# Editing a nanobody against a ToxN/AbiQ family toxin

The surface this nanobody covers mixes exposed aromatic rings with charged side chains, mostly on loops beside a helix. It belongs to a clostridial ToxN/AbiQ family toxin from a type III toxin-antitoxin system. All structures and binding outcomes here are computed, not measured.

Target sequence: MKIAFYNVDLDYIDYLKKFESAHRGFTRVPNVQYRSGNNKFFYGTVLNIQRIDYFVPISSKQHNREDDIQIKPKNDKYCKEYATLRFVYMLPIPHQCITMLNISEISNNIQKERVRKEFAYCWKFKT

Starting nanobody: QVQLVESGGGSVQAGGSLRLSCAASGTTSSILAMGWFRQAPGKEREGVAALEVKDGDTYYADSVKGRFTVSLDNAKNTVYLQMNSLKPEDTALYYCAAELPKPFKPPIGSEFDYWGQGTQVTVSA

Predicted structure:
Amino acid sequence: MKIAFYNVDLDYIDYLKKFESAHRGFTRVPNVQYRSGNNKFFYGTVLNIQRIDYFVPISSKQHNREDDIQIKPKNDKYCKEYATLRFVYMLPIPHQCITMLNISEISNNIQKERVRKEFAYCWKFKT
Amino acid sequence: QVQLVESGGGSVQAGGSLRLSCAASGTTSSILAMGWFRQAPGKEREGVAALEVKDGDTYYADSVKGRFTVSLDNAKNTVYLQMNSLKPEDTALYYCAAELPKPFKPPIGSEFDYWGQGTQVTVSA
């Protein structure tokens, strides 16, 4: 599986939410759609266990849990507007439930460049 | 070492409200999340609500969404559960729980490390 950003099948996410709710009562499976209707990207694969690939969601919100990785500009550790790689929400995702994001096809140039920088940052964590 | 003490349980008629409190003490600076679970007689313990300490994200069981609200007072290390529009099926022993950092991802249902003794909530028809 190529290391990339991915979009995820929303029906699969709903399945996971129902599964976790049945075992626990509430779910910590993340919402993967913004109010705008756009989906959150996933970075992966970050882990393979028993032939199952694991992917980590990228949030546009700032988070500082111990296991979060903050995607900040080089030489600006005080940046207040950064995306977050949320390892607490790492999910196993079958290959038929993901589609690779083609960054070069993003129409908004400001968004395209931001996503390019975020991917370059995440690339440092490949195994 | 974390200690959790629940309070605020009691008896109330259907449609009523209660507010549960859970005070955390000990090495509380490393708590990642706090939550509420409940167990009715003859049933498995289930999660009711939880809250991420640093970013305030909240989680609710479908059966309580819109009726219960979890909140945190960071200065007091106290999590609350505001329970409105109570139903007889909400009758249970309610437990407070805290999640601490672990070196491995835990199985579902084993994420929370520390537990209170529980406080009884009884809702009459």

Numbering runs sequentially along each chain, with no antibody scheme. At the start, binder Phe37, Ala50 and Tyr59 gather around target Phe26, while binder Glu52 and Glu99 pair with target Arg28 and Arg65. All edits are to the binder, and each design is built from and compared with the best so far, called the working design.

## Design 1: aspartate 55 to glycine, aspartate 57 to threonine, tyrosine 59 to arginine

Q: Are these CDR2 edits predicted to raise affinity?

A: No, predicted affinity falls sharply, and no reliable pose emerges. Asp55 had paired with target Arg86, and Tyr59 had rested on target Phe26 and Arg28; Asp57 was peripheral. Removing acids and adding arginine may suit this basic patch poorly.

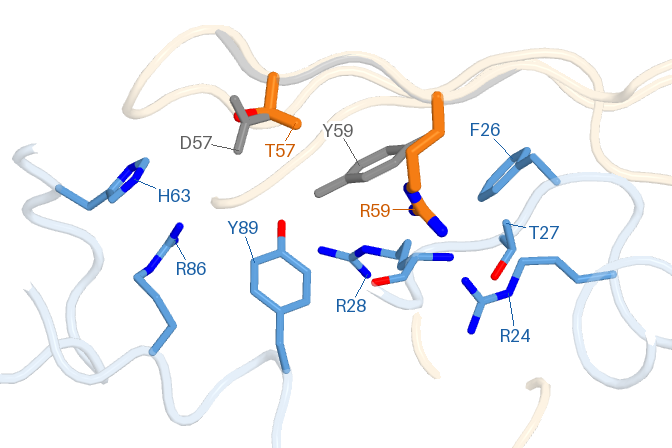
Tyrosine 59 to arginine and aspartate 57 to threonine near target Phe26, Arg28 and Tyr89, with old side chains gray, new ones orange and target residues blue. In every panel, a dashed line is a polar contact in that particular model; some don't hold up in repeat predictions, and the text doesn't count them.

## Design 2: isoleucine 108 to glycine, phenylalanine 112 to valine

Q: Would you keep this variant or drop it?

A: Drop it; predicted binding suffers greatly. In CDR3, Ile108 had leaned on target Phe19 and Glu20, and Phe112 had grazed target Phe26. Both edits remove nonpolar bulk, which may matter, but the new pose is too uncertain to tell.

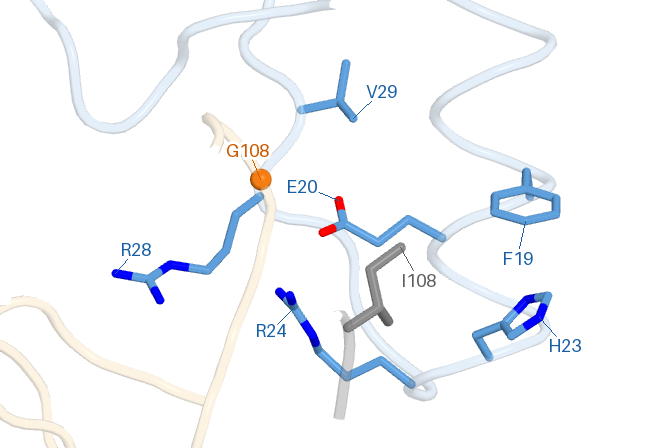
Isoleucine 108 to glycine, on the earlier pose, beside target Phe19 and Glu20.

## Design 3: alanine 33 to methionine, tyrosine 59 to asparagine, phenylalanine 112 to proline

Q: Would this be a stronger or a weaker candidate?

A: Weaker, the prediction suggests, with no dependable pose. Asparagine lacks the ring that Tyr59 laid against target Phe26 and Arg28. Methionine might also crowd CDR1, where Ala33 just reached target Arg28, and proline might distort CDR3.

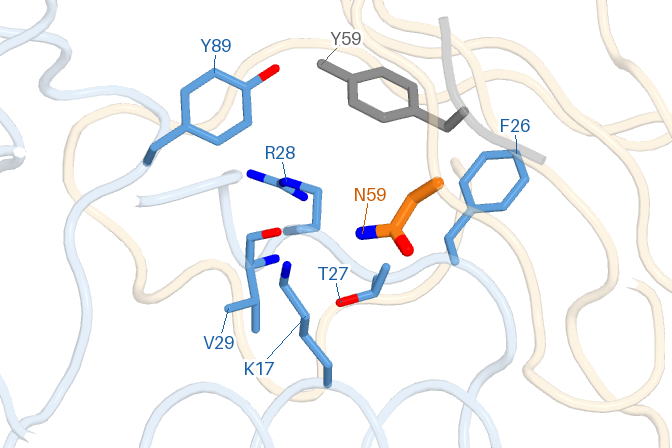
Tyrosine 59 to asparagine near target Phe26, Arg28 and Tyr89.

## Design 4: lysine 54 to asparagine, aspartate 55 to lysine

Q: How does this variant bind compared with the working design?

A: Far more weakly, as modelled. Lys54 had hydrogen-bonded to the backbone of target Asn64, and Asp55 had engaged target His63 and Arg86. The new placement is unresolved, but lysine 55 could be repelled by that arginine.

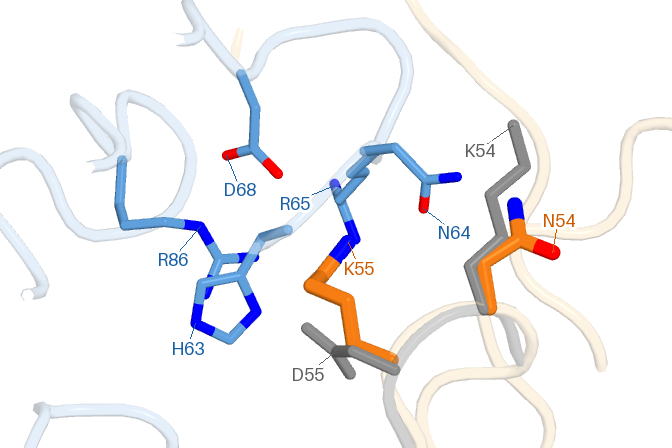
Aspartate 55 to lysine and lysine 54 to asparagine, on the earlier pose, near target His63, Asn64 and Arg86.

## Design 5: aspartate 55 to glutamine

Q: Is this edit expected to gain affinity?

A: No, it reduces predicted affinity and leaves the pose uncertain. Glutamine can hydrogen-bond but cannot form aspartate's salt bridge with target Arg86, and it may offer nothing in return.

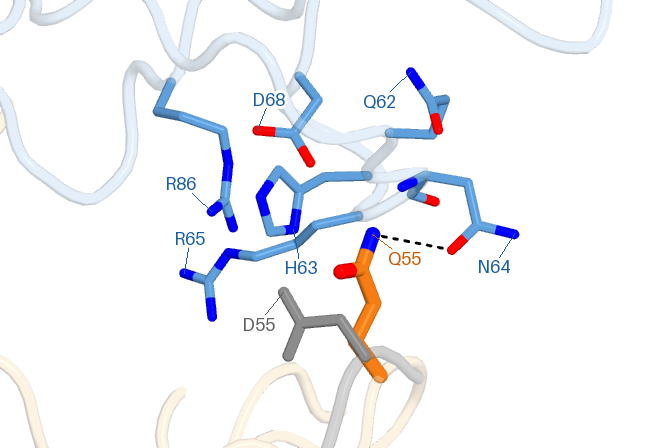
Aspartate 55 to glutamine beside target His63 and Arg86.

## Design 6: proline 101 to glutamate

Q: Would you keep this edit or drop it?

A: Drop it; computed binding suffers, and no trustworthy pose appears. Pro101 in CDR3 had sat against target Glu66. Glutamate plausibly brings like charges together while loosening the loop.

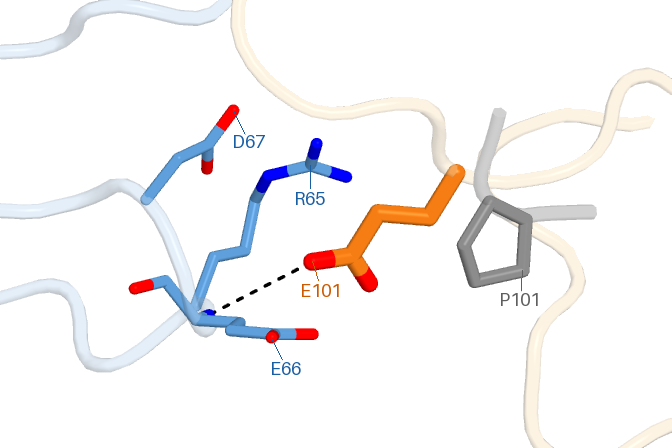
Proline 101 to glutamate near target Arg65, Glu66 and Asp67.

## Design 7: glutamate 99 to tyrosine, isoleucine 108 to serine

Q: Do these edits make a stronger or a weaker candidate?

A: Much weaker, by prediction, with no settled pose. Tyrosine cannot replace Glu99's salt bridges to target Arg28 and Arg65, and serine offers little of Ile108's nonpolar surface to target Phe19. Either change could be responsible.

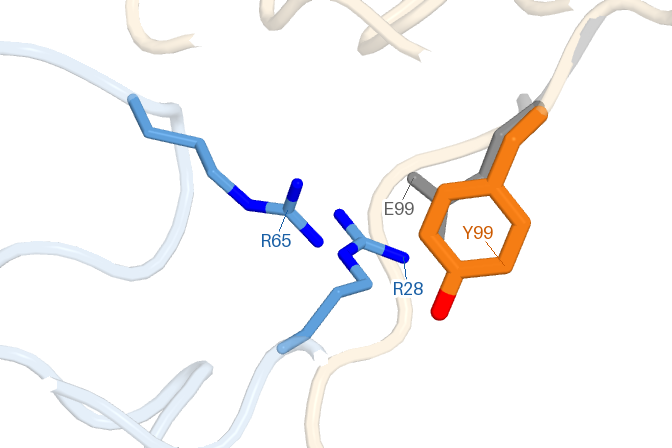
Glutamate 99 to tyrosine, on the earlier pose, near target Arg28 and Arg65.

## Design 8: aspartate 55 to leucine, lysine 105 to isoleucine, proline 107 to tyrosine

Q: How does this variant's binding compare with the working design's?

A: It is predicted to bind more tightly and becomes the working design. In CDR3, Pro107 had no steady contact, whereas Tyr107 lies against target Arg28, Val88 and Tyr89 and makes a backbone hydrogen bond with Val88. Ile105 only brushes Val88, where Lys105 had rested on target Met90. Binder Pro106 now covers Met90, and binder Phe104 meets target Asp67 and Phe87.

Leu55 stays against target His63 without the bridge to Arg86, so an acid is not essential there. Binder Glu52 and Glu99 also lose their bridges to target Arg28 and Arg65, respectively. Broader packing seems to outweigh these losses, though no edit can be credited alone.

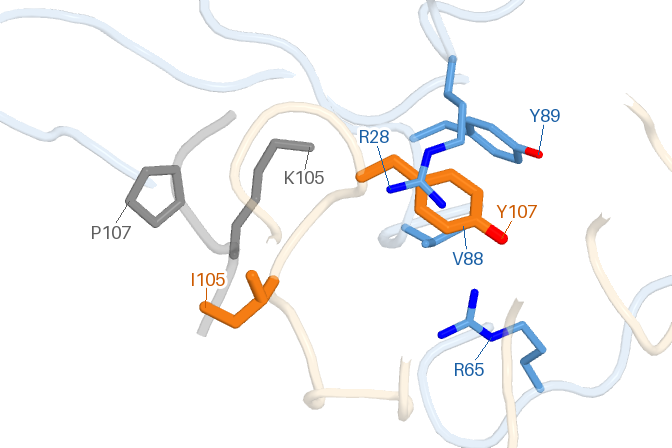
Proline 107 to tyrosine and lysine 105 to isoleucine near target Arg28, Val88 and Tyr89, with the old binder laid onto the new pose.

## Design 9: glycine 109 to leucine

Q: Is this a gain-of-affinity edit in the prediction?

A: Yes, predicted affinity improves, and the edit joins the working design. Gly109 made no lasting contact, while leucine reaches target Tyr54 on a strand. Covering that ring with a nonpolar side chain plausibly helps, although binder Ala61 loses touch with target Gly25.

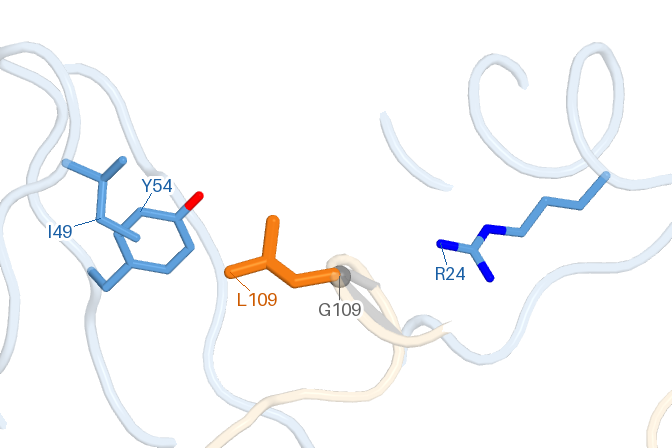
Glycine 109 to leucine near target Ile49 and Tyr54.

## Design 10: isoleucine 105 to glycine, tyrosine 107 to glutamate, leucine 109 to tryptophan

Q: Would you carry this variant forward or drop it?

A: Drop it; modelled binding suffers badly, and the pose is unreliable. Glutamate removes Tyr107's ring from target Arg28, Val88 and Tyr89. Tryptophan may be too bulky beside target Tyr54, and glycine may slacken CDR3.

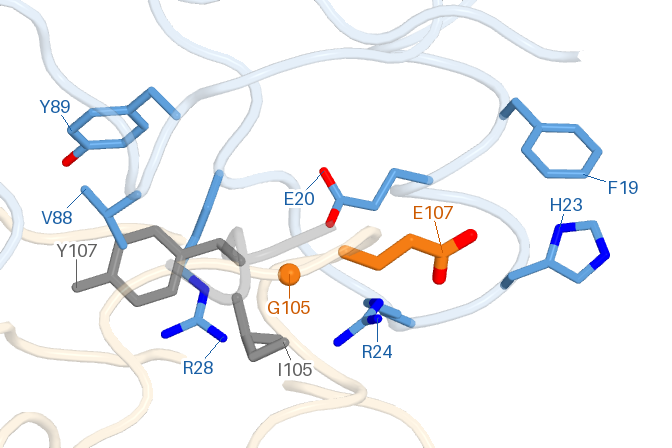
Tyrosine 107 to glutamate and isoleucine 105 to glycine, on the earlier pose, near target Arg28, Val88 and Tyr89.

## Design 11: phenylalanine 104 to glycine, tyrosine 107 to glycine, isoleucine 108 to valine

Q: Is this candidate stronger or weaker?

A: Far weaker, it seems from the prediction, which finds no clear pose. The glycines strip away the rings that met target Phe87 and Tyr89, probably leaving CDR3 floppier too. Valine shortens Ile108, which had reached target Leu16 and Pro92.

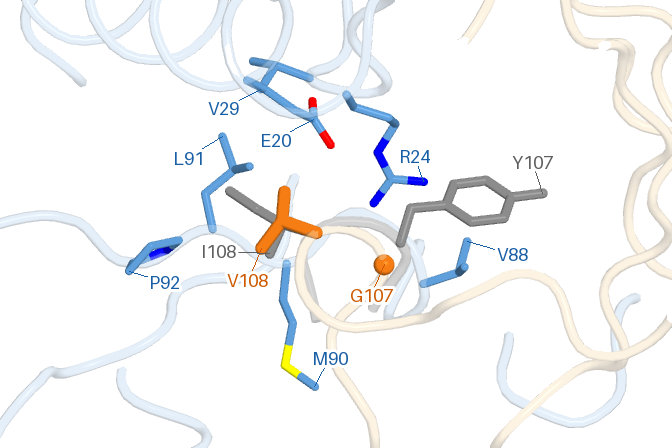
Isoleucine 108 to valine and tyrosine 107 to glycine near target Val88, Met90 and Pro92.

## Design 12: phenylalanine 104 to leucine, isoleucine 105 to leucine, leucine 109 to isoleucine

Q: How does this variant bind relative to the working design?

A: Much more weakly, as computed, and without a credible pose. Phe104 had lain on target Asp67 and Phe87, Ile105 had skimmed target Val88, and Leu109 had met target Tyr54. All stay nonpolar, so shape may matter, but the contacts do not explain so large a loss.

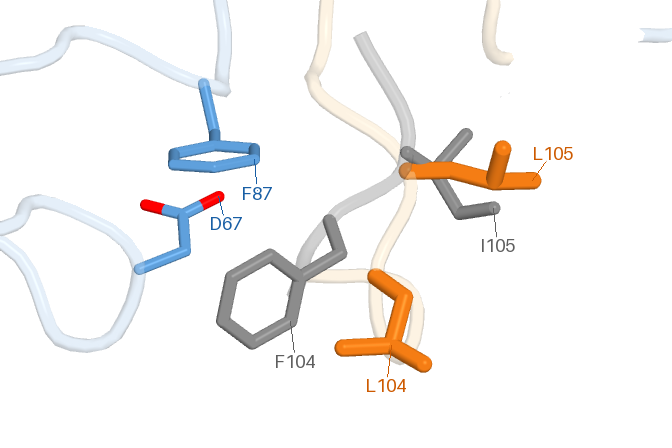
Phenylalanine 104 to leucine and isoleucine 105 to leucine, on the earlier pose, with target Asp67 and Phe87.

## Design 13: valine 53 to proline, lysine 54 to glycine

Q: Are these edits predicted to gain affinity?

A: Yes, predicted affinity improves, and both enter the working design. Neither new residue holds the target, and before them only Lys54 grazed target Asn64. Proline and glycine favor turns, so they may reshape CDR2 and reposition its neighbors. Binder Glu52 gains a salt bridge with target Arg86, Leu32 reaches target Val88, and Ile31 gains a backbone hydrogen bond to target Arg65. Meanwhile, binder Pro103 and Phe104 let go of target Glu66 and Asp67.

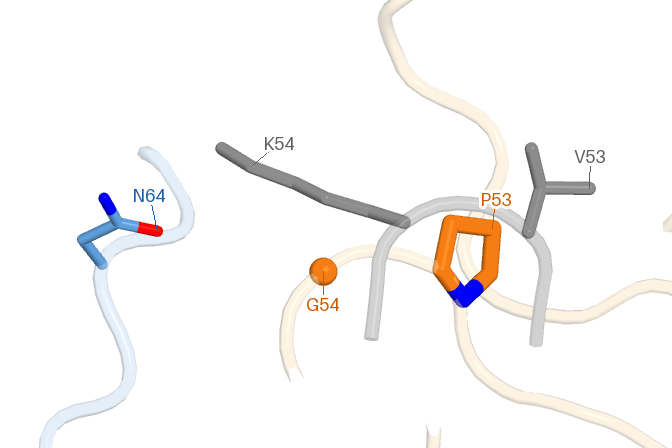
Lysine 54 to glycine and valine 53 to proline near target Asn64.

## Design 14: leucine 32 to proline, tyrosine 59 to tryptophan, tyrosine 107 to phenylalanine

Q: Would you keep these edits or drop them?

A: Drop them; predicted binding suffers heavily, and the pose shifts. Tyr107 had hydrogen-bonded to target Glu20 and the backbone of Val29. Phenylalanine, lacking the hydroxyl, sits against target Tyr15 and Phe19 instead. Pro32 gives up Leu32's packing on target Arg65 and Tyr89, and Trp59 keeps target Phe26 but leaves Arg28. The missing hydroxyl is only one possible cause.

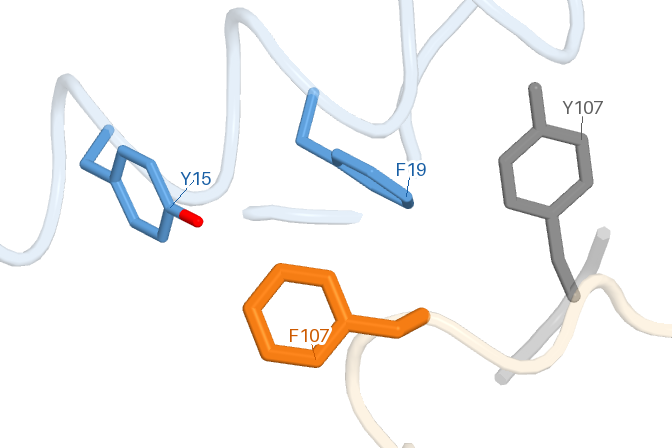
Tyrosine 107 to phenylalanine beside target Tyr15 and Phe19, with the old binder laid onto the new pose.

## Design 15: alanine 50 to tyrosine

Q: Does this edit make a stronger or a weaker candidate?

A: A much weaker one, by prediction. Like Ala50 in CDR2, tyrosine touches target Phe26, and it adds hydrogen bonds to target Arg24 and Arg28. Yet the binder moves, breaking the backbone bond between its framework Gly47 and target Arg24 and pulling CDR1 off target Arg65. The space beside Phe26 seems too tight for a ring.

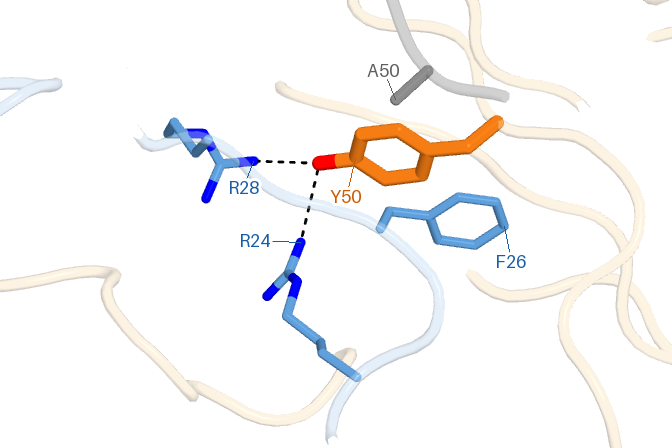
Alanine 50 to tyrosine among target Arg24, Phe26 and Arg28.

## Design 16: isoleucine 31 to tryptophan, isoleucine 108 to glutamine, phenylalanine 112 to tyrosine

Q: How does this variant compare with the working design?

A: It is expected to bind far more weakly, and its placement is uncertain. Ile31 and Ile108 had bonded through their backbones to target Arg65 and Arg24, and Phe112 had lain against target Phe26 and Arg28. Added bulk or polarity may disturb these fits, but the cause is unresolved.

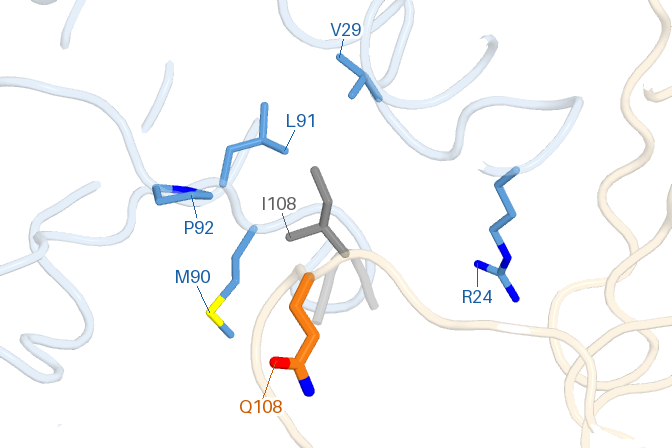
Isoleucine 108 to glutamine near target Arg24, Met90 and Pro92.

## Design 17: leucine 32 to phenylalanine, tyrosine 59 to valine, tyrosine 107 to histidine

Q: Do these edits increase predicted affinity?

A: No, they reduce it. His107 keeps the backbone bond with target Val88 and hydrogen-bonds to Arg28, but loses tyrosine's contacts with target Glu20 and Tyr89. Phe32 retains only target Arg65, and Val59 only target Phe26. Binder Glu52 switches from target Arg86 to Arg28. Thinner coverage of the site probably contributes.

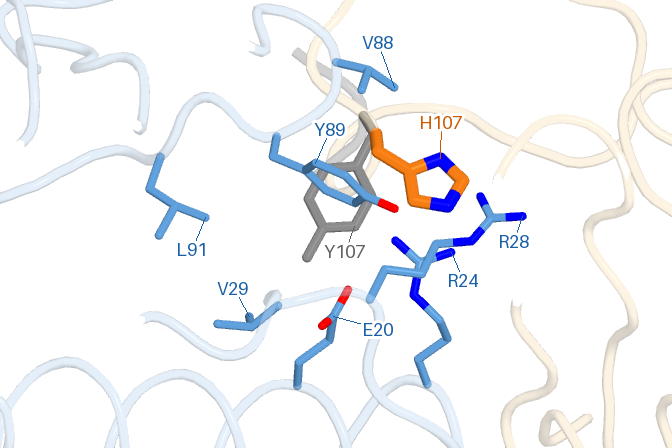
Tyrosine 107 to histidine near target Glu20, Arg28, Val88 and Tyr89.

## Design 18: leucine 32 to valine, leucine 55 to asparagine, phenylalanine 112 to tyrosine

Q: Would you keep this design or drop it?

A: Drop it; computed binding suffers greatly. Val32 loses leucine's hold on target Arg65, Val88 and Tyr89, and Asn55 no longer reaches target Lys61 or His63. Tyr112 keeps target Phe26 but leaves Arg28, and binder Glu52 parts from target Arg86 and Tyr89. Added CDR3 packing on target Pro92 and Tyr54 apparently cannot compensate.

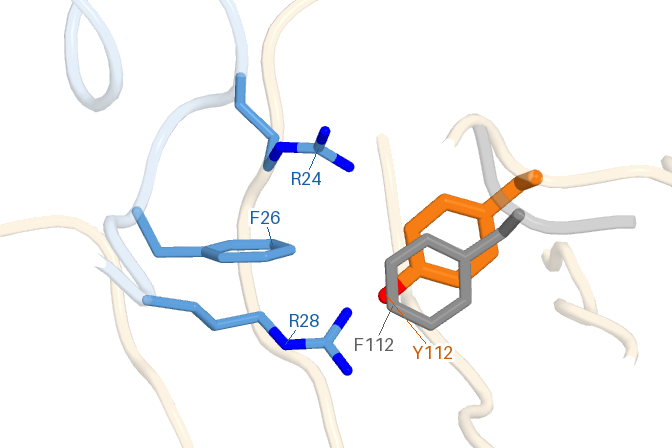
Phenylalanine 112 to tyrosine near target Arg24, Phe26 and Arg28.

## The best design and what the target wants

Design 13 is the best overall, predicted to bind far better than the start, with a confidently modelled interface. It carries Pro53, Gly54, Leu55, Ile105, Tyr107 and Leu109.

Final nanobody: QVQLVESGGGSVQAGGSLRLSCAASGTTSSILAMGWFRQAPGKEREGVAALEPGLGDTYYADSVKGRFTVSLDNAKNTVYLQMNSLKPEDTALYYCAAELPKPFIPYILSEFDYWGQGTQVTVSA

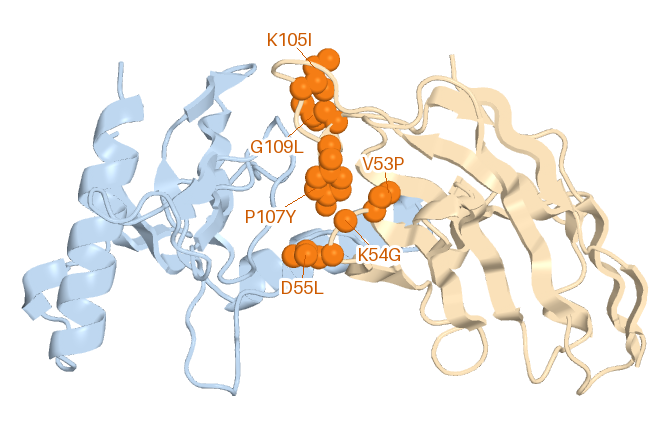
The final complex, with the target pale blue, the binder pale orange and the side chains that differ from the start as orange spheres.

The predictions favor a CDR3 centered on Tyr107, which packs against target Arg28 and Tyr89 and hydrogen-bonds to Glu20 and the Val88 backbone. Beside it, binder Pro106 covers target Leu47, Tyr54 and Met90. Leucine is favored over glycine at binder position 109, although its contact with target Tyr54 does not persist in the final model.

Around target Phe26, they favor the binder's aromatic Phe37, Tyr59 and Phe112 with a small Ala50. Leucines at binder positions 32 and 55 cover the loops bearing target Val88 and His63, with a proline-glycine pair at 53 and 54. Binder Glu52, Asp57 and Glu99 supply acids for target Arg86, Lys61 and Arg28, respectively.

The predictions disfavor tyrosine at binder position 50, glutamine at 55 and glutamate at 101, each tested alone. Less certainly, since they come from combined edits, they warn against replacing Tyr59, Tyr107, Ile108 or Phe112, shortening Leu32, or adding positive charge near the target's arginines.